# Mutating a nanobody against a bacterial DUF493 protein

The target is a bacterial DUF493 domain-containing protein.

Target sequence: MSNENDTQPFCHRKPDIEYPCEWEYRVIGTDQQALIAAIEQACASKNPDINLSNVSSKGKYVSMNVTVTVENEAIRNDIFNQLQQNEAVKMVI

Starting nanobody, numbered sequentially rather than by an antibody scheme: QLQLVESGGGLVQAGGSMRLSCAASRNVDIDQYGWHRQAPGKQRELVAKIYDFGTLYADSVKGRFTISRDNTKNTVYLQMNSLKVEDTAVYYCAARDRVYKAYYWGQGTQVTVSS

Here is the predicted structure of the unmutated complex.
Amino acid sequence: MSNENDTQPFCHRKPDIEYPCEWEYRVIGTDQQALIAAIEQACASKNPDINLSNVSSKGKYVSMNVTVTVENEAIRNDIFNQLQQNEAVKMVI
Amino acid sequence: QLQLVESGGGLVQAGGSMRLSCAASRNVDIDQYGWHRQAPGKQRELVAKIYDFGTLYADSVKGRFTISRDNTKNTVYLQMNSLKVEDTAVYYCAARDRVYKAYYWGQGTQVTVSS
């Protein structure tokens, strides 16, 4: 295919998601205890699986993976928004 | 079925120290332990959690309480220093099974801090 698909201005689309499903967030911040607290708050009563994934070479940034079962898209997005709005969270993916 | 048994509670004077222990009834792979407390007329609150990678403390106990674990004994501890009357509560141990993510709770142990 030459660049003929370039004339198809179709956005990247996620596959159809069947709910409930396990969803993973990557959460990045500078204060590990505050970051854990933010995750626990956003995922209240959903029994999240939290793991430390990375610490920057100078120890400034902490990256955590959070896996949680989400019942629908609204809940998945609500968790993302709570994490994004928390002052302890510098980035959520 | 996993059972958690708290011990070490009792009466202590303000400014004193006390250590709580919580032993799991079986050798089960636990990925997190927690201590919670419930004072009279209050809702149960988190005191401390311990994960494989770190710990979390309630602001009210930071610097005074220390959570630790001994995985070879399936036991979690709470060292409580500089105790205050406000620390008076029933303290509950909690644990989560790594495989099934099931939470288990102890029956609680009373801690009473007198002035």

None of these binders has been made or tested, so all structures and binding effects are predictions.

## 1. Arg96 to His

Arg96, in the binder's CDR3, forms a salt bridge with target Asp49 and hydrogen bonds with target Asn47 and the Pro48 backbone. Mutating it to His is predicted to impair binding severely. No reliable binding pose emerges, perhaps because the shorter, mostly neutral ring loses those bonds without compensation. The starting sequence remains the working design.

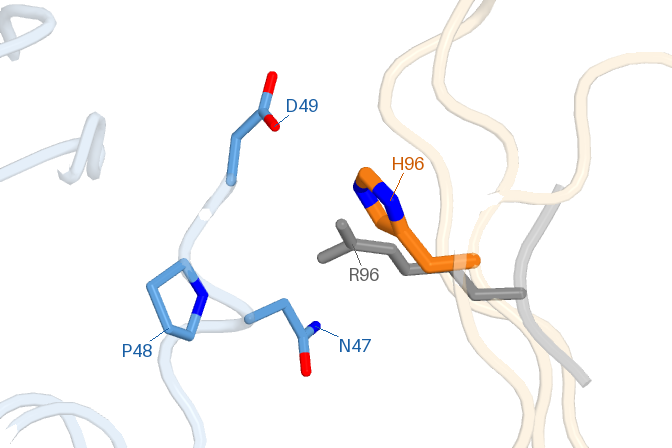
Arg96 to His, with the old side chain in gray, the new one in orange, and target Asn47, Pro48 and Asp49 in blue. In every panel, a dashed line is a polar contact in that particular model; the text goes by what most predictions agree on, which may be fewer bonds.

## 2. Asp31 to Ser

In CDR1, binder Asp31 sits near another negative charge, target Asp49. With Ser here, predicted affinity increases, and the mutation joins the working design.

Ser31 only grazes Asp49, so relief of charge repulsion is the likely benefit. Elsewhere, binder Thr55 gains a backbone hydrogen bond to target Gln33, while binder Arg96 loses its bond to target Pro48.

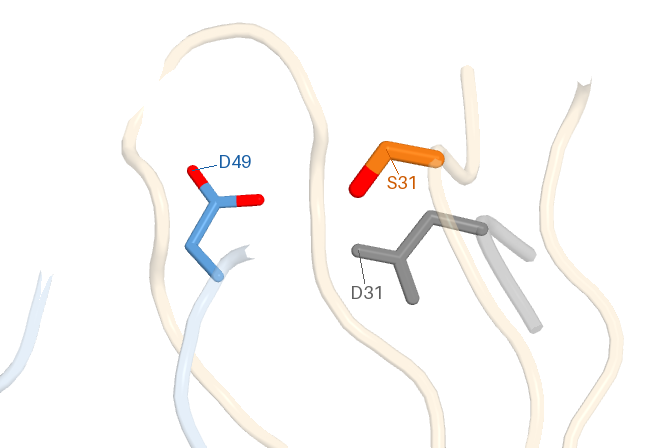
Asp31 to Ser beside target Asp49.

## 3. Tyr33 to Trp

Tyr33 of the binder's CDR1 has no stable contact with the target. Trp leaves predicted binding essentially unchanged and is not kept. The larger ring finds no partner either.

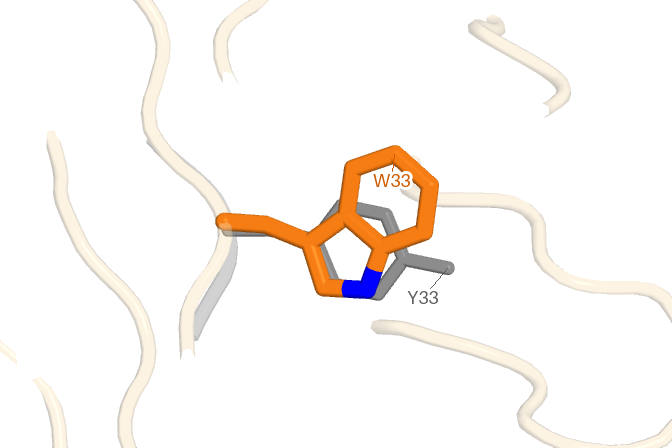
Tyr33 to Trp, with no target residue near enough to draw.

## 4. Gln32 to Trp

The binder's Gln32, also in CDR1, hydrogen bonds to the backbone of target Pro48. The modelled interaction gets much weaker with Trp, so Gln stays. The nanobody can no longer be placed with confidence, suggesting that a bulky ring fits poorly against this stretch of backbone.

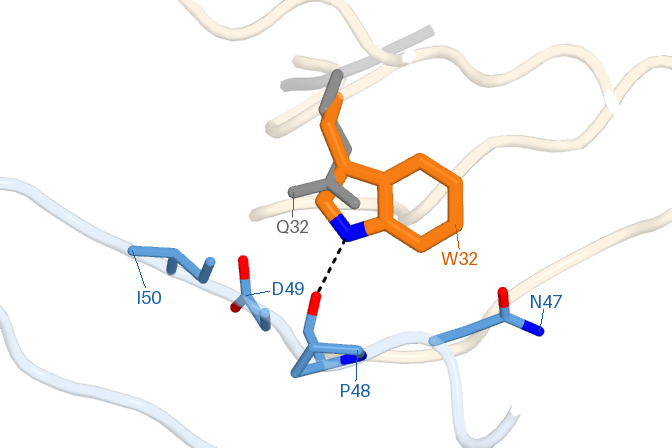
Binder Gln32 to Trp, with target Asn47, Pro48, Asp49 and Ile50.

## 5. Tyr51 to Arg

In CDR2, binder Tyr51 rests against target Ile36 and Ile50 and hydrogen bonds to target Glu40. Predicted binding is far weaker with Arg, and the mutation is dropped.

The complex has no dependable pose. Arg could in principle pair with Glu40, but its charged, flexible chain is probably a poor substitute for a ring against two isoleucines.

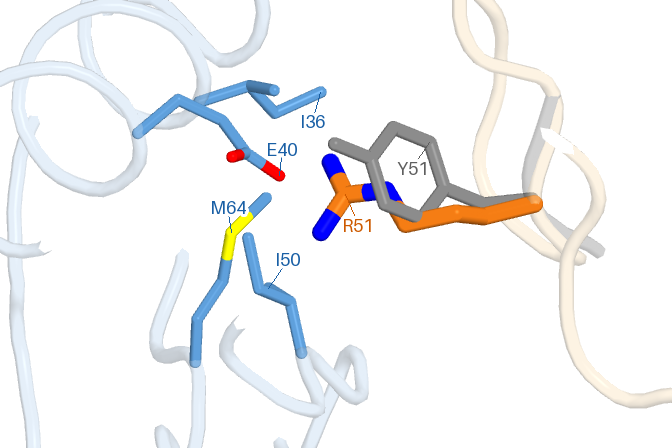
Tyr51 to Arg, overlaid on the earlier pose, with target Ile36, Glu40, Ile50 and Met64.

## 6. Phe53 to Trp

Phe53 of the binder's CDR2 nestles among target Ile36, Ile50, Asn51, Leu52 and Met64, while its backbone hydrogen bonds to target Gln32. Trp is predicted to impair binding, so Phe remains.

Trp53 touches the same five residues and gains a hydrogen bond to the Ile50 backbone, but the bond to target Gln32 disappears. The larger ring may fit this mostly hydrophobic patch less comfortably.

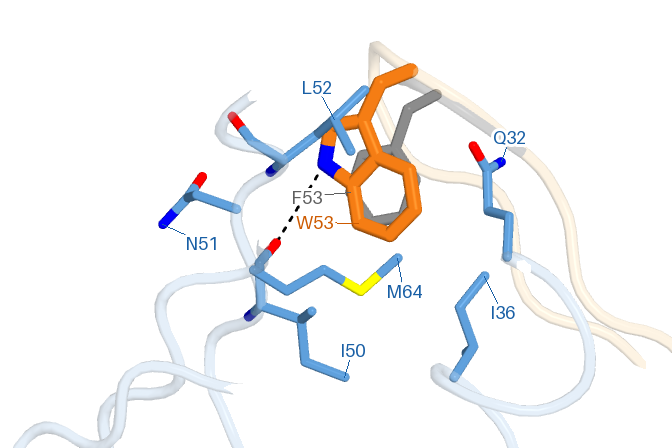
Phe53 to Trp among target Gln32, Ile36, Ile50, Asn51, Leu52 and Met64.

## 7. Gln32 to Leu

This design puts Leu in place of binder Gln32, the partner of the target's Pro48 backbone. Predicted affinity decreases sharply, and the working design is unchanged. Leu32 makes no lasting target contact, probably because it has roughly Gln's size but no side-chain hydrogen bond donor.

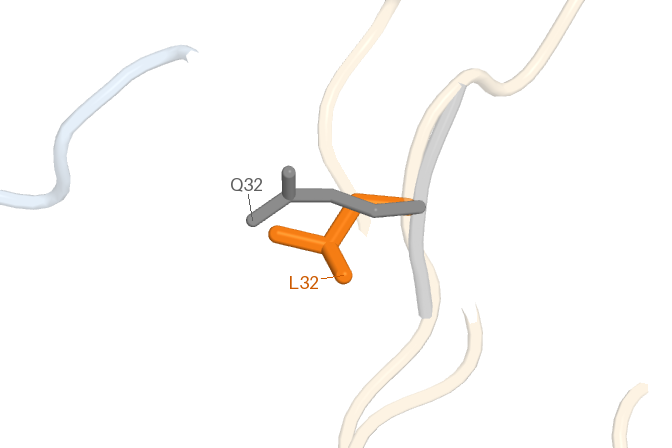
Binder Gln32 to Leu, with the old binder overlaid on the new pose and no target residue in drawing range.

## 8. Gln32 to Gly

Gly removes the side chain with which binder Gln32 reaches target Pro48. The result is much weaker predicted binding, and Gln is retained.

Gly32 has no persistent target contact, and binder Lys101 loses its salt bridge to target Asp49. The missing amide and a more flexible loop may both contribute.

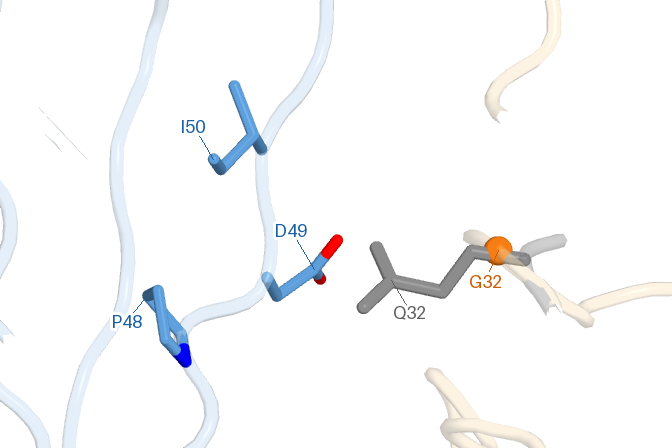
Binder Gln32 to Gly near target Pro48, Asp49 and Ile50.

## 9. Gln32 to Lys and Lys101 to Asn

Binder Gln32 bonds to the target's Pro48 backbone, and Lys101 in CDR3 pairs with target Asp49. Mutating them to Lys and Asn, respectively, is predicted to impair binding greatly, and neither mutation is kept.

No convincing pose is found. Two polar contacts are disturbed together, so their separate costs are unknown.

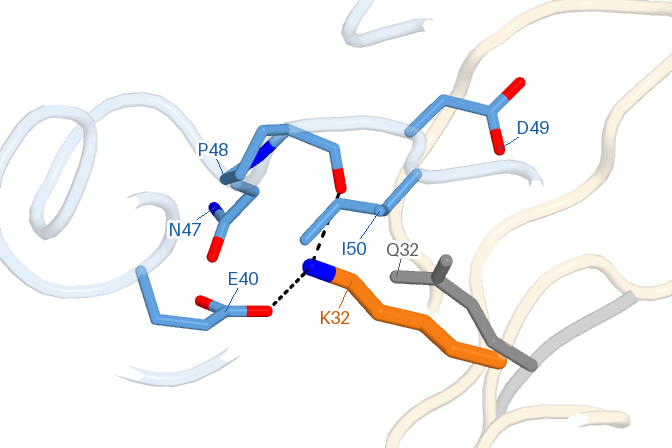
Binder Gln32 to Lys, with target Glu40, Asn47, Pro48, Asp49 and Ile50.

## 10. Phe53 to Tyr and Tyr103 to Phe

Binder Phe53, on the patch around target Ile36 and Met64, gains a hydroxyl, while CDR3's Tyr103, lying against target Asn47, loses one. The modelled interaction gets far weaker, and both mutations are discarded.

The pose becomes uncertain. Burying a hydroxyl among hydrophobic side chains is a plausible cause, though this design does not isolate it.

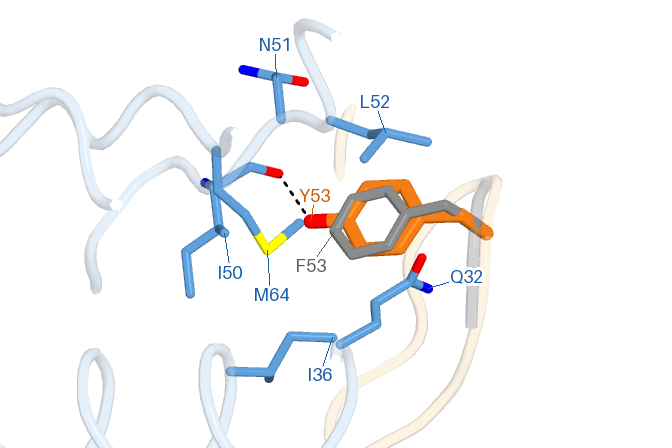
Phe53 to Tyr among target Gln32, Ile36, Ile50, Asn51, Leu52 and Met64.

## 11. Phe53 to Ser

Ser replaces the ring that binder Phe53 sets against target Ile36, Ile50, Asn51, Leu52 and Met64. Predicted affinity decreases steeply, so Phe stays. There is no trustworthy pose, presumably because a small polar side chain cannot cover this patch.

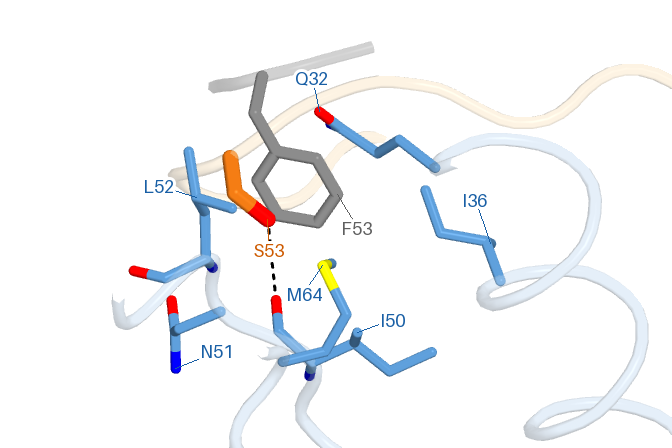
Phe53 to Ser, with target residues including Ile36, Ile50, Leu52 and Met64.

## 12. Val99 to Tyr

The binder's Val99 lies in CDR3 without consistently touching the target. Predicted binding is about the same with Tyr, and the working design keeps Val. Tyr99 also fails to engage the target, which probably explains the indifference to its size.

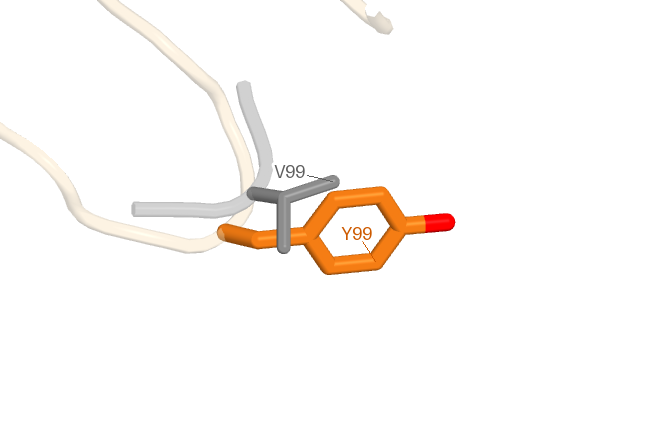
Val99 to Tyr, with no target residue close enough to show.

## 13. Phe53 to Ile and Leu56 to Val

Two CDR2 residues shrink but stay hydrophobic: Phe53, on the patch around target Ile50, and Leu56, which touches target Ile36, Ala37 and Glu40. Together the mutations make predicted binding much weaker, and neither carries forward.

Ile53 keeps the backbone bond to target Gln32 but loses contact with target Ile50 and Asn51, while Val56 no longer reaches Ala37. Thinner packing is the likely cause, with each mutation's share unresolved.

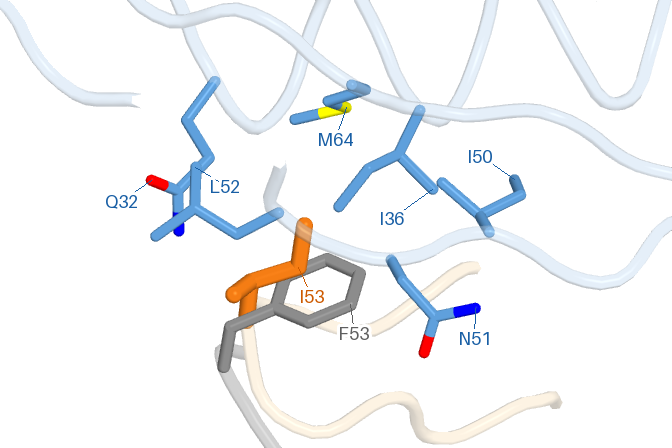
Phe53 to Ile among target Gln32, Ile36, Ile50, Asn51, Leu52 and Met64.

## 14. Gln32 to Asn and Arg96 to Pro

In the working design, binder Gln32 bonds to the target's Pro48 backbone, while binder Arg96 bonds to the target's Asn47 backbone and leans on Asp49. Asn32 and Pro96 together are predicted to improve binding, and both enter the working design.

Asn32 lies against target Asp49 and Ile50, hydrogen bonding to the former and to the backbone of the latter. Pro96 still touches Asp49. Binder His36 gains a hydrogen bond to target Asn47, binder Lys49 gains one to the target's Pro48 backbone, and binder Leu46 meets target Glu40, although binder Lys101 loses its salt bridge.

A shorter amide and a compact, rigid Pro may let the surfaces settle closer, but neither mutation can be credited alone.

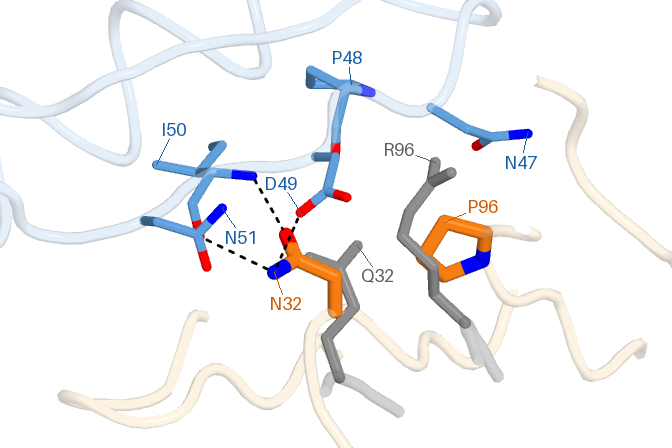
Binder Gln32 to Asn and Arg96 to Pro, along target Asn47 through Asn51.

## 15. Tyr100 to Thr

Tyr100 in the binder's CDR3 makes no sustained target contact. With Thr, predicted affinity decreases, so Tyr is retained.

Thr100 makes none either. Binder Tyr103 trades a hydrogen bond to the backbone of target Asn47 for one to its side chain, and loses contact with target Pro48. Direct contacts at position 100 do not explain the result; loop shape might.

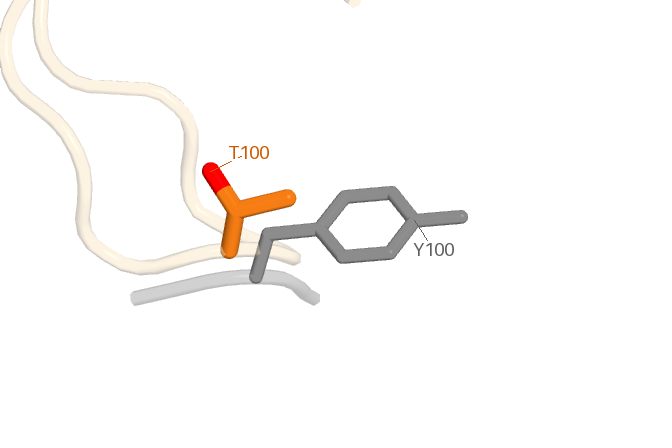
Tyr100 to Thr, with no target residue within drawing distance.

## 16. Tyr51 to Lys

Lys takes the place of binder Tyr51, which covers target Ile36 and Ile50 and bonds to Glu40. The modelled interaction gets much weaker, and the mutation is set aside. As with Arg, no clear pose results, suggesting that a positive charge cannot replace the ring's packing.

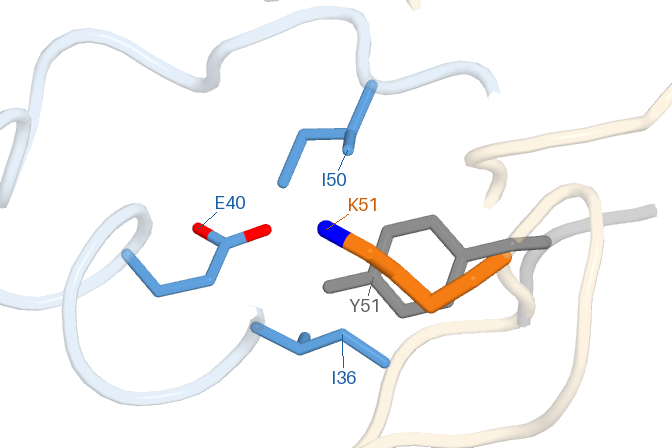
Tyr51 to Lys, overlaid on the earlier pose, with target Ile36, Glu40 and Ile50.

## 17. Pro96 to Thr

Binder Pro96 sits against target Asp49. Thr is predicted to impair binding substantially, and Pro stays.

Thr96 instead touches and hydrogen bonds to target Asn47. The pose shifts, and binder Asn32 loses its contacts with target Asp49 and its bond to the Ile50 backbone. Pro may therefore help maintain the geometry that Asn32 needs.

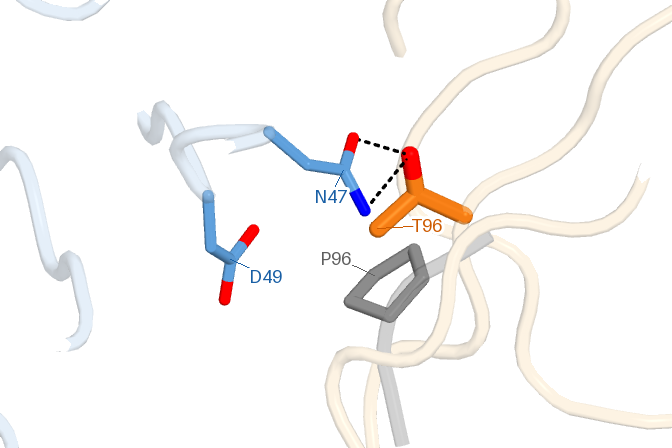
Pro96 to Thr beside target Asn47 and Asp49.

## 18. Tyr103 to Thr

Binder Tyr103 lies against target Asn47 and Pro48 and hydrogen bonds to both backbones. Predicted binding is stronger with Thr, which joins the working design.

Thr103 only brushes target Lys46, Asn47 and Thr69. However, the backbone of binder Asn32 now bonds to target Asn47, and binder His36 touches and bonds to target Ser45. Binder Phe53 loses its bond to target Gln32, and binder Trp105 its contact with Asn47. Removing the ring may let other residues seat better overall.

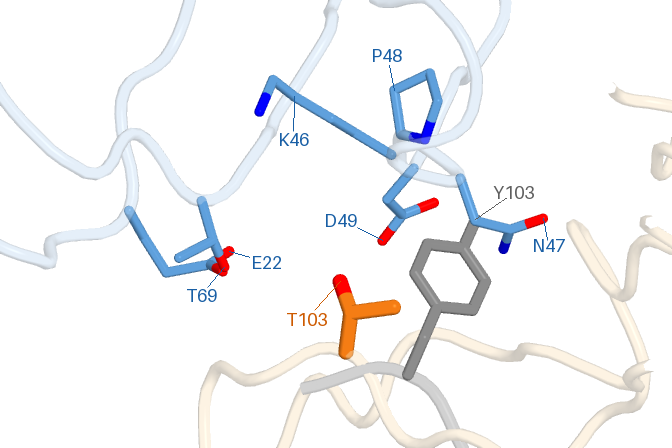
Tyr103 to Thr, with target Glu22, Lys46, Asn47, Pro48, Asp49 and Thr69.

## 19. Lys49 to Ile

Lys49 in the binder's CDR2 lies against target Glu40, forms a salt bridge with it and bonds to the target's Pro48 backbone. With Ile, predicted affinity decreases greatly, so Lys remains.

The nanobody adopts another pose, with Ile49 against target Gln32, Gln33 and Ile36. The lysine's polar contacts probably help set the binding orientation.

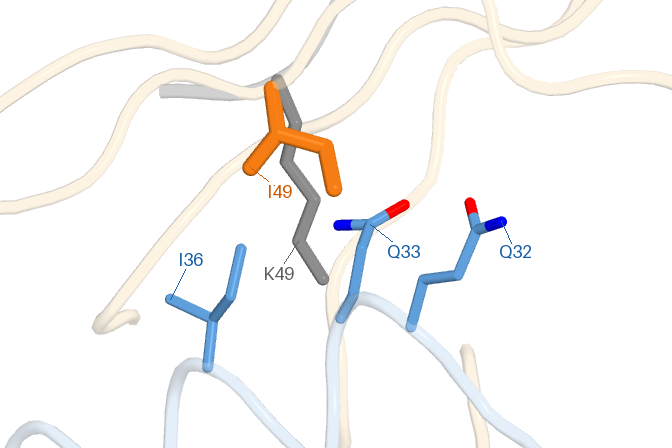
Lys49 to Ile, with the old binder overlaid on the new pose, near target Gln32, Gln33 and Ile36.

## What this target wants from a binder

Design 18 is the best overall, carrying Asp31 to Ser, Gln32 to Asn, Arg96 to Pro and Tyr103 to Thr. Its predicted binding is far stronger than the starting nanobody's, and its interface is modelled with confidence.

Final sequence: QLQLVESGGGLVQAGGSMRLSCAASRNVDISNYGWHRQAPGKQRELVAKIYDFGTLYADSVKGRFTISRDNTKNTVYLQMNSLKVEDTAVYYCAAPDRVYKATYWGQGTQVTVSS

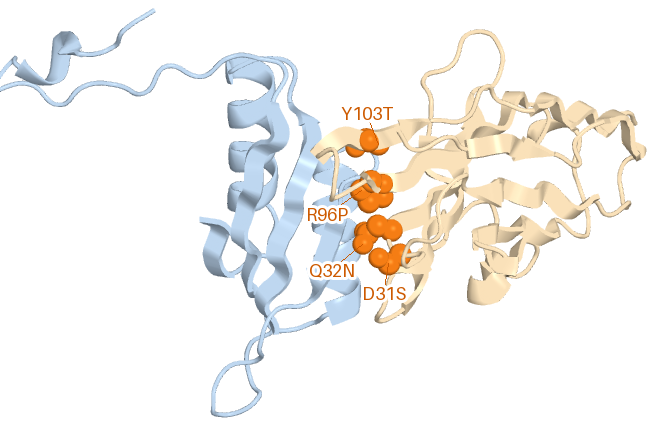
The final complex, with the target in pale blue, the binder in pale orange and the mutated side chains as orange spheres.

On the hydrophobic surface around target Ile36, Ile50, Leu52 and Met64, the predictions favor the binder's Tyr51 and Phe53, with Leu56 alongside. Position 53 appears to need a nonpolar ring of Phe's size. Target Glu40 is served by the hydroxyl of binder Tyr51 and the positive charge of binder Lys49.

Along target Ser45 to Asn51, they favor closely fitted polar contacts: a short amide at binder position 32 combined with Pro96, and a small side chain at 103. Framework His36 and Arg44 hydrogen bond to target Ser45, while binder Arg98 forms a salt bridge with target Asp49 and bonds to Asn51, though these binder residues are not probed by mutation.

The predictions argue against an acidic residue at binder position 31, bulky or hydrophobic residues or Gly at 32, a hydrophobic replacement for Lys49, and a positive charge at 51. They also disfavor Thr at 96 or 100, and show no gain from larger side chains at 33 or 99.